The target is a thioesterase from Mycobacteroides: MIADTSTAPNPSNLTEFVNNIVALSVPLIHRMGVTALDVVPGRATSMIPLEGNTNHIGTLYAGALFTLAESVGGALAIGTFDMTQYYPIVKGFSIAYRNPAVSDVRVEARIDAQKAAEVMAIADETGKADFDIECELLDSAGVVVANSYGKYQLRRHGT

The starting design is a 67-residue minibinder with three helices: SYMDLAKKYKKEDPVDSILLMGFFLKKAKKAEAKKAASGEGEISEEVMEALMKEAYKEAKKIQKKNQ

The two are predicted to dock like this:
Amino acid sequence: MIADTSTAPNPSNLTEFVNNIVALSVPLIHRMGVTALDVVPGRATSMIPLEGNTNHIGTLYAGALFTLAESVGGALAIGTFDMTQYYPIVKGFSIAYRNPAVSDVRVEARIDAQKAAEVMAIADETGKADFDIECELLDSAGVVVANSYGKYQLRRHGT
Amino acid sequence: SYMDLAKKYKKEDPVDSILLMGFFLKKAKKAEAKKAASGEGEISEEVMEALMKEAYKEAKKIQKKNQ
């Protein structure tokens, strides 16, 4: 018999919640080791390990960096907006690779409270509202290895 | 576990997993707030599974409306 009540998941922990959604919804991202490190309304931080995601010369594969950058926008949206009333879509996404990544990489996405409220108000009124998220992907030394720009849309269900 | 139940729903009678988990989070937050106010401990796994079943029903209703 195994009793593990001391490590039982905390369902209201937004960080654990996001990681559970990714594992359920997009198993490939989960298998790559993409992990949300901190999620609160308006801010999300995620990482991807170097190990298991290297290219032929041992730096982080460009597609893995794209995956990290794209997924943090999803983490932000899930942590900021009520997914029973809204859902996010990606309208466009670009990434520019600045330096080779030779360590684990992290990224932070933000949307301030006023902007989030404006997005929700417009989505409530018209059914949808656009918002943009810009990020810097950082190696363990704080060097920018990539810049990303995501164009998202928050949509109300039933519209 | 409640996550095993969510995986079962996704596989056997597919549901929008983000919508499912969104309803689950909302219900879990409400349940946790109720327990905190009463001074009780954390939510049991059995309760979390019940909340997931309820979330599934809600999610399926919205999913049909979105079609």

The site spans a target helix bearing F17, N20, I21, L24 and S25, and target loops around P11 and S12, D82 to T84, and H157 and G158. The binder's second helix supplies most of the contact.

The structures here are computed rather than measured, so every effect on binding is a prediction. Each round makes swaps in the template, the best design so far. Target residues are labelled as such; all others are the binder's.

## Round 1: A6Q and M21R

With A6Q and M21R, computed binding goes down sharply. In the template, A6 on helix 1 touches target L24, and M21 on helix 2 lies against target F17, I21 and L24. The variant has no reliable placement, plausibly because this greasy patch suits polar or charged side chains poorly.

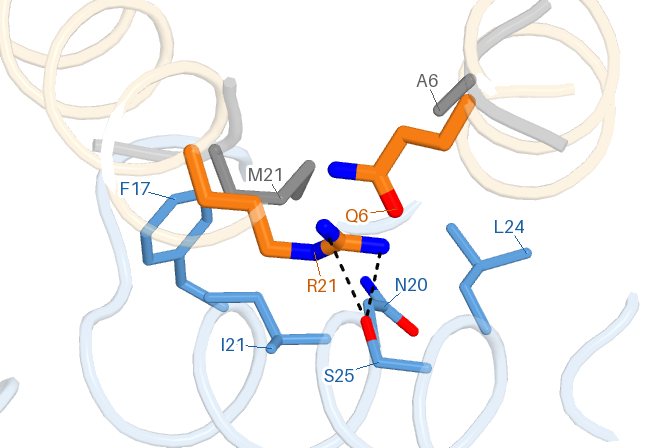
A6Q and M21R near target F17, I21 and L24, with old side chains gray, new ones orange and target residues blue. Throughout, dashed lines are the polar contacts of just the one model drawn; only those that persist from model to model count as bonds in the text.

## Round 2: G22F and F23M

G22F and F23M leave predicted binding about level, so the template stays. On helix 2, F22 reaches target F17, I21, I78, D82 and M83, where glycine made little contact, and M23 still meets target T84. The binder shifts, however, and the added packing brings no net gain.

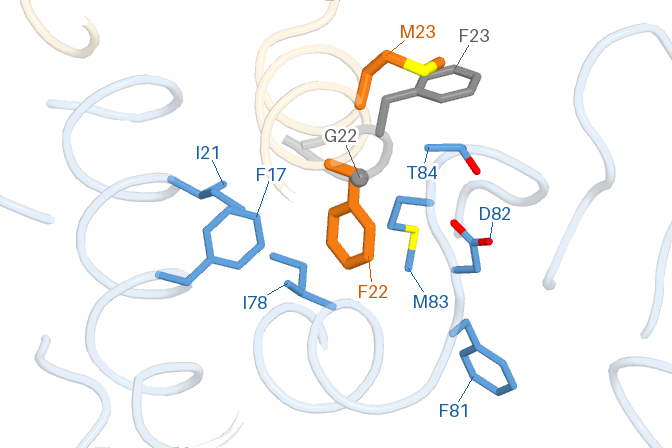
G22F and F23M beside target F17, I78, M83 and T84.

## Round 3: A28D and E32L

A28D with E32L is predicted to weaken binding greatly. Late in helix 2, A28 rests on target P11, while E32 hydrogen-bonds to target S12. The variant cannot be placed with confidence. A charge against the proline ring may be costly, though the leucine could also contribute.

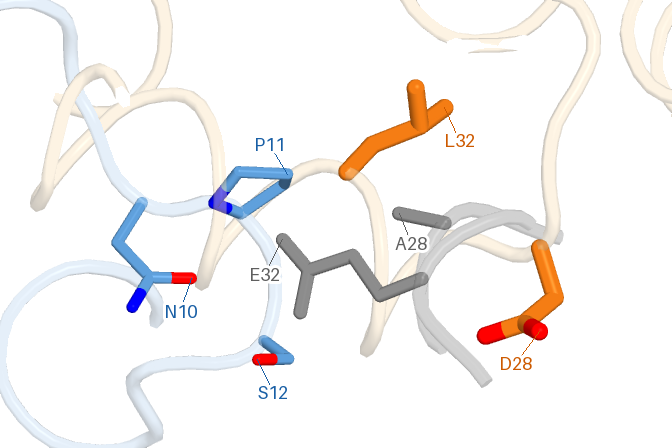
A28D and E32L overlaid on the template's pose, near target P11 and S12.

## Round 4: K10E and L25Y

K10E and L25Y are predicted to strengthen binding, and both enter the template. L25 on helix 2 touched only target F17; the larger tyrosine also reaches target S12 and L14. Position 10 keeps touching target L24 but loses its hydrogen bonds to the target backbone. The broader aromatic packing may outweigh that loss.

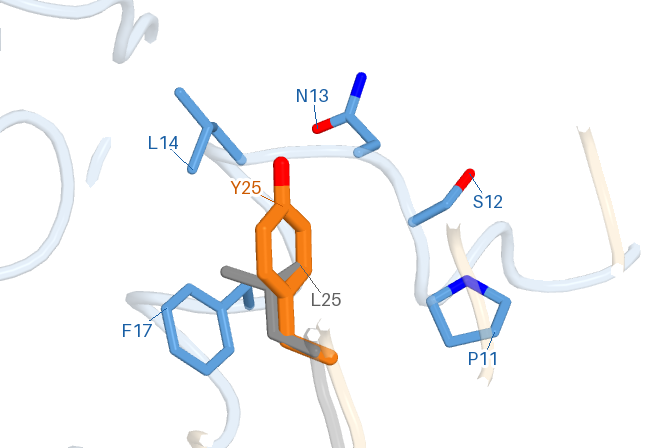
L25Y beside target S12, L14 and F17.

## Round 5: L20E and E42K

The variant carrying L20E and E42K is expected to be a much weaker binder. L20 on helix 2 only grazes target L24, as loop residue E42 does target S6 and A8. These faint contacts do not explain why no dependable pose emerges; perhaps L20 supports the binder's own fold.

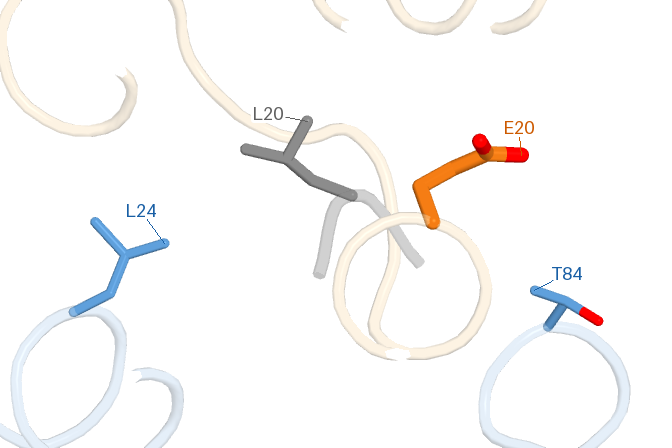
L20E overlaid on the template's pose, near target L24 and T84.

## Round 6: L19Y and M21A

After L19Y and M21A, computed binding goes down steeply. L19 had nestled against target T84 and H157, and M21 against target I21 and L24; the variant's placement is uncertain. Alanine may leave a hydrophobic gap, or tyrosine may crowd its neighbours.

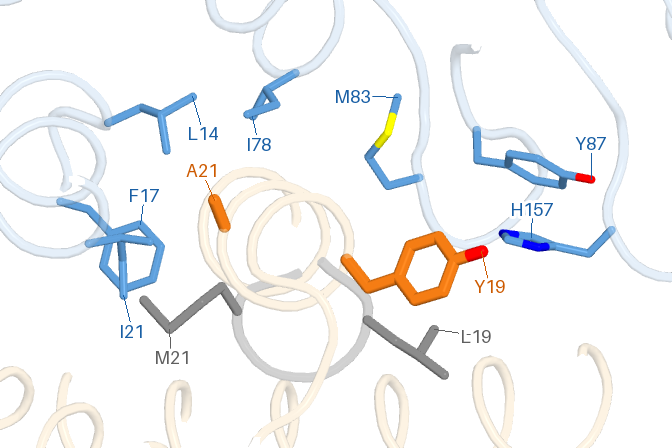
L19Y and M21A with target F17, I21, M83 and H157.

## Round 7: P14G and E32A

With P14G and E32A, the design is predicted to bind much more tightly and becomes the template. Loop position 14 has no lasting target contact either way, and A32 gives up hydrogen bonds to target N10 and S12. Elsewhere, K7 gains contact with target L24. The contacts explain little; a freer loop or alanine's preference for helices might help.

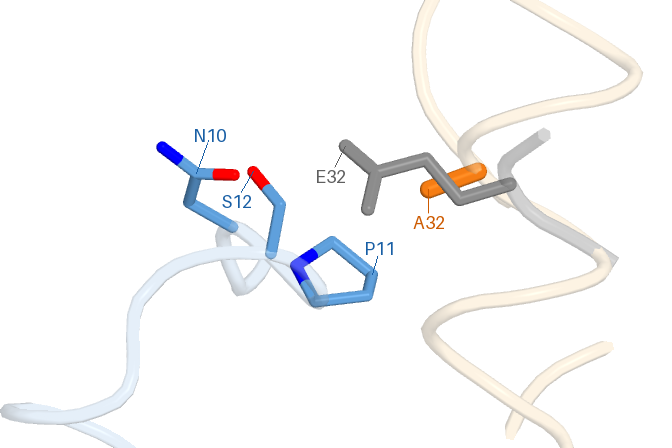
E32A near target N10, P11 and S12.

## Round 8: I18P and Y25L

I18P and Y25L are predicted to weaken binding severely. I18 lay against target M83, Y87 and H157, whereas proline meets only target I21 in a shifted pose. Leucine at 25 keeps target F17 but loses target L14. Besides this thinner packing, proline may distort helix 2.

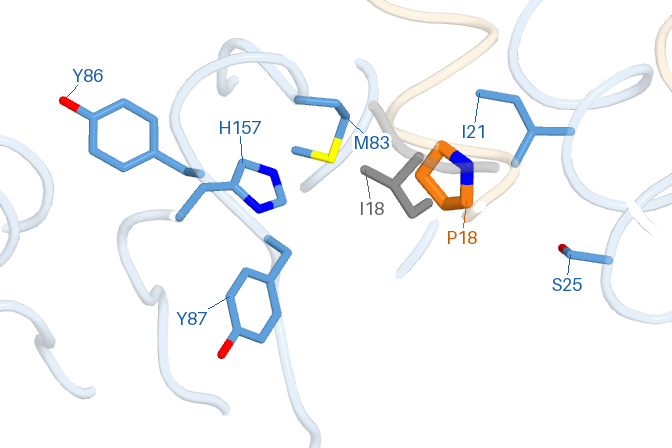
I18P among target I21, M83, Y87 and H157.

## Round 9: A6L and E45R

Computed binding goes far down with A6L and E45R. L6 presses on target L24, which alanine only brushed, while S17 and M21 lose their hold on it. R45 on helix 3 newly skims target I2 and T5. Bulk at position 6 may displace useful neighbours, though neither swap is tested alone.

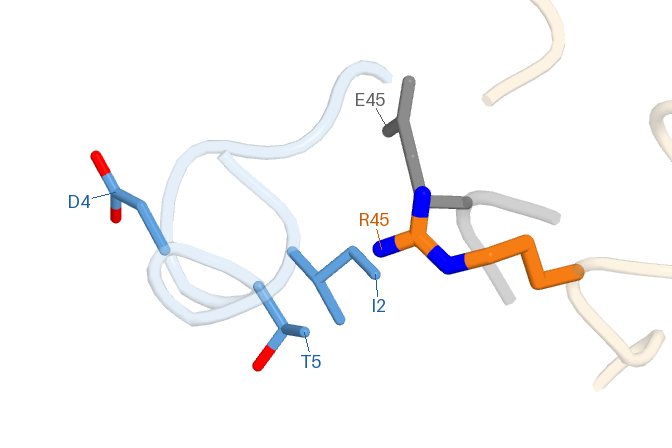
E45R near target I2, D4 and T5.

## Round 10: I18A and L19H

I18A and L19H give what is expected to be a far weaker binder. The original pair covers target M83, T84, Y87 and H157, and the variant finds no convincing pose. Shortening one side chain and making the other more polar probably undermines this hydrophobic cover.

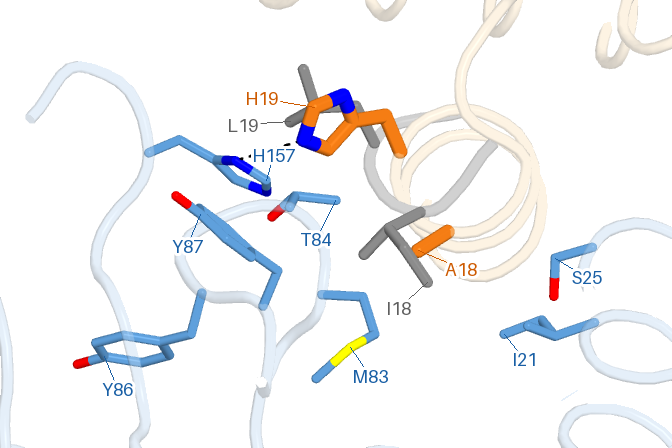
I18A and L19H facing target M83, T84, Y87 and H157.

## Round 11: E10K and D13E

Computed binding goes up with E10K and D13E, and both are carried forward. The restored lysine still lies against target L24 and regains a hydrogen bond to its backbone, which a glutamate side chain cannot donate. Position 13, ending helix 1, has no stable target contact before or after. The bond is a plausible cause, but D13E could act indirectly.

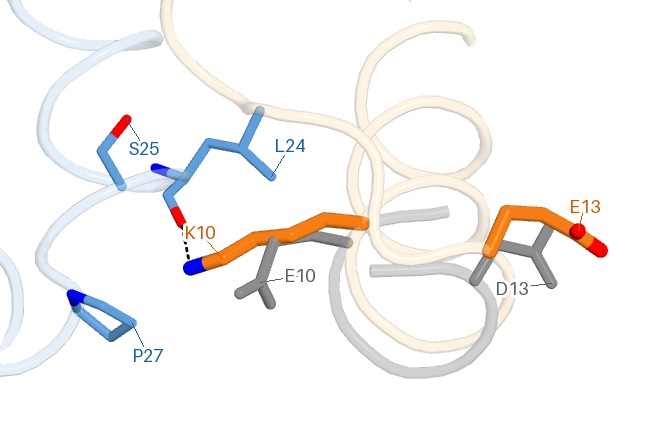
E10K and D13E with target L24, S25 and P27.

## Round 12: F23I and F24L

With F23I and F24L, the design is predicted to bind more weakly. On helix 2, F23 leaned on target T84 and F24 on target P11. I23 now scarcely reaches its partner, and the new leucine has no steady contact, suggesting that these replacements are too short.

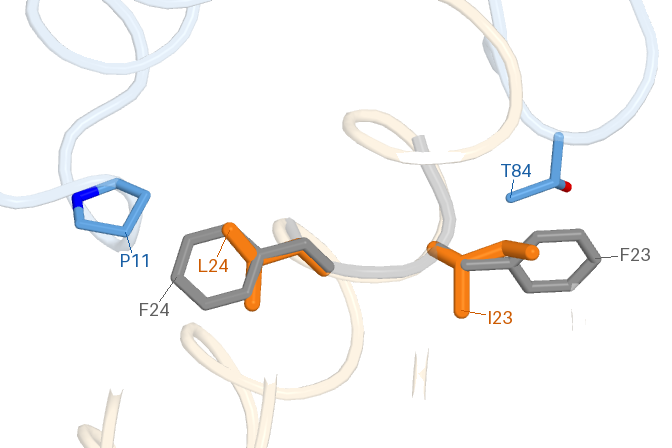
F23I and F24L beside target P11 and T84.

## Round 13: I18V and A28S

I18V and A28S make little difference to computed binding and are not kept. Valine preserves isoleucine's contacts with target I21, M83 and H157 and adds target Y87. Serine stays on target P11 and adds target S12. These modest changes in size appear tolerated.

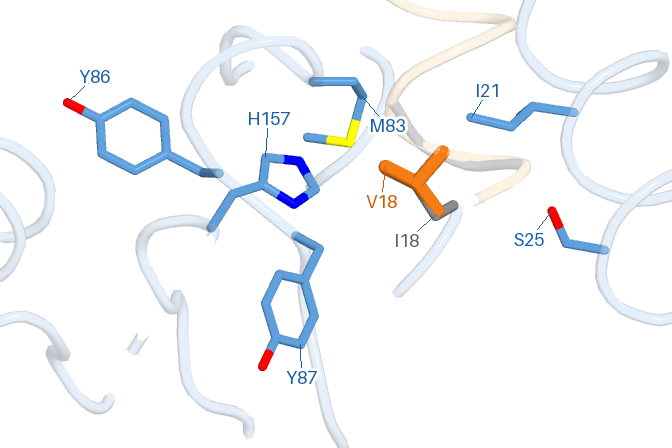
I18V among target I21, M83, Y87 and H157.

## Round 14: I18M and A28G

I18M with A28G is predicted to weaken binding. Methionine trades target H157 for target Y87, and glycine retains only a trace of alanine's contact with target P11, which F24 also loses. Poorer cover of that proline, or a helix loosened by glycine, could contribute.

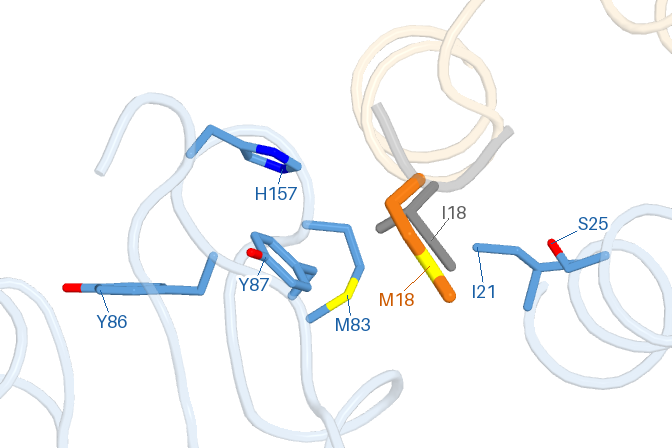
I18M with target I21, M83, Y87 and H157.

## Round 15: M21Q and E45W

M21Q and E45W send computed binding sharply down. Glutamine touches target I21 and L24 just as methionine did, and W45 gains contact with target P9. The contacts alone do not explain the drop, but burying a polar amide against hydrophobic residues may be costly.

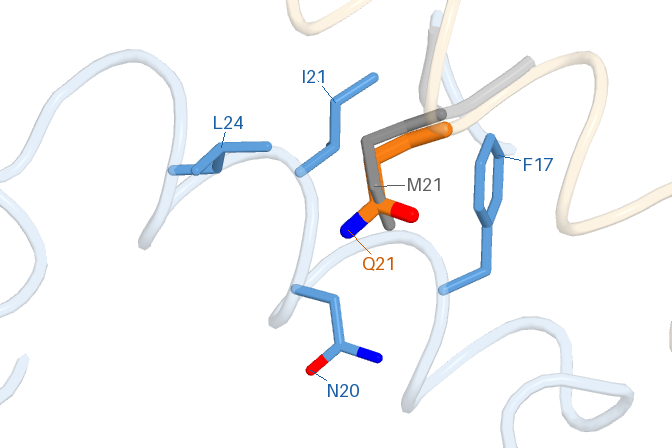
M21Q beside target F17, I21 and L24.

## Round 16: I43A and N66D

The I43A and N66D variant is expected to be a weaker binder. Loop position 43 loses its light touch on target P11. On helix 3, D66 stays against target G158 and adds a hydrogen bond to its backbone, while I18 loses target H157. The new bond apparently does not repay the lost packing.

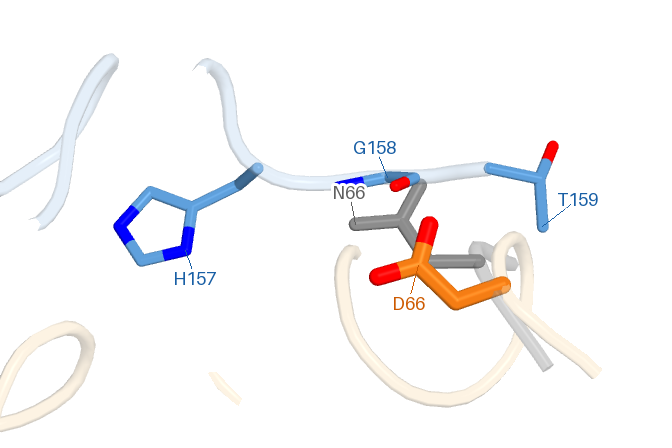
N66D near target H157, G158 and T159.

## Round 17: K7F and G22W

With K7F and G22W, the design is predicted to bind far more weakly. F7 meets target L24 as lysine did. Unlike glycine, W22 sits firmly against target I78, D82 and M83, with a backbone hydrogen bond to the first, but I18 loses target I21 and H157. The large ring may pry I18 away, though K7F could share the cost.

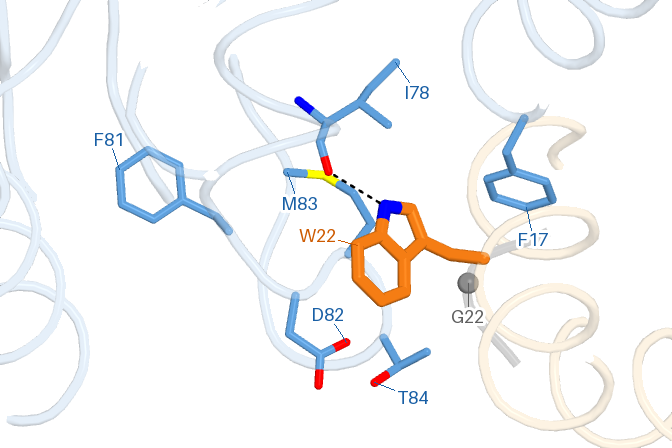
G22W beside target I78, D82 and M83.

## Round 18: A6T and A32V

Computed binding goes down after A6T and A32V. T6 keeps target L24, and V32 meets target S12 more fully than alanine. Elsewhere, Y2, S17 and I18 lose packing against target P11, S25 and I21, respectively. Both new residues branch near the backbone, which may suit these helices less than alanine.

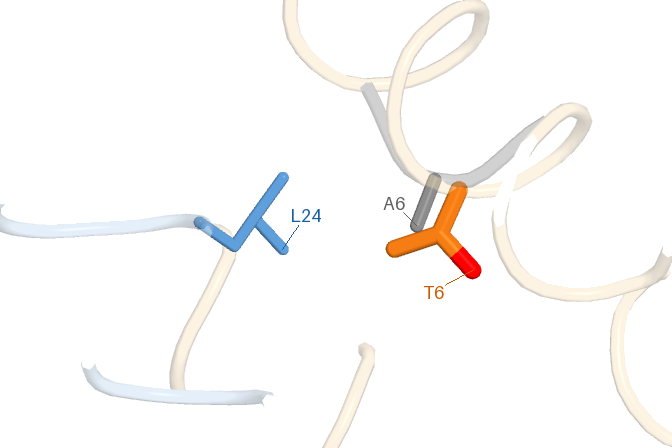
A6T next to target L24.

## Round 19: L20I and F24W

L20I and F24W leave predicted binding essentially unchanged, and the template stands. Position 20 still grazes target L24, and tryptophan takes over phenylalanine's contact with target P11. Either aromatic ring seems to serve there.

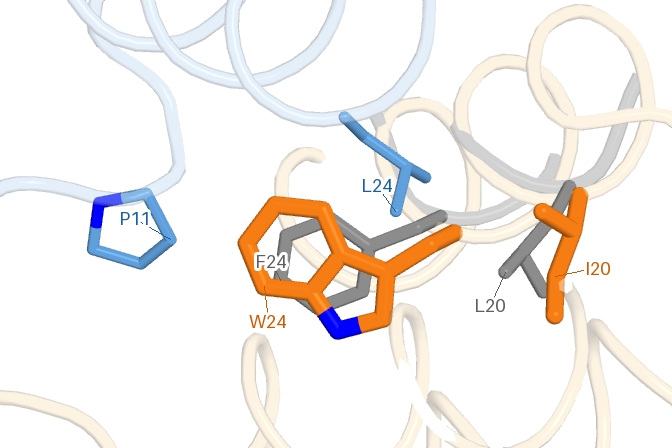
L20I and F24W with target P11 and L24.

## The resulting design

The best design comes from round 11 and carries D13E, P14G, L25Y and E32A: SYMDLAKKYKKEEGVDSILLMGFFYKKAKKAAAKKAASGEGEISEEVMEALMKEAYKEAKKIQKKNQ

It is predicted to bind much more tightly than the start, with a confidently modelled interface.

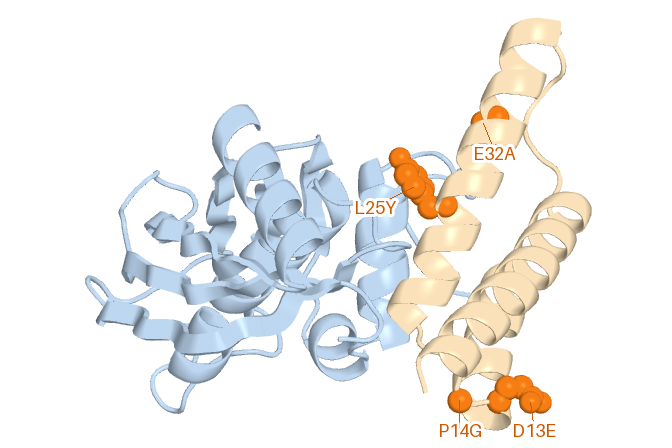
The final complex, with the target pale blue, the binder pale orange and side chains that differ from the start as orange spheres.

## What this target wants

The predictions favor a largely hydrophobic face on helix 2: isoleucine or valine at 18 against target I21, M83 and H157, leucine at 19 against target T84 and H157, and methionine at 21 against target I21 and L24. They favor an aromatic ring at 24 and alanine or serine at 28 over target P11, with tyrosine at 25 spanning target S12, L14 and F17.

Around this face, the best model has a small A6 beside target L24 and K10 bonded to that residue's backbone. Hydrogen bonds from Y2 to target N20 and S17 to target S25, and a salt bridge from K26 to target D82, are present but untested. Glycine at 14 with alanine at 32 is favored despite little direct contact.

Because swaps come in pairs, single-position preferences remain inferences. The predictions argue against polar or charged residues at 19 to 21, proline or alanine at 18, aspartate or glycine at 28, larger side chains at 6, and tryptophan at 22. Added contact is not favored when it costs existing packing.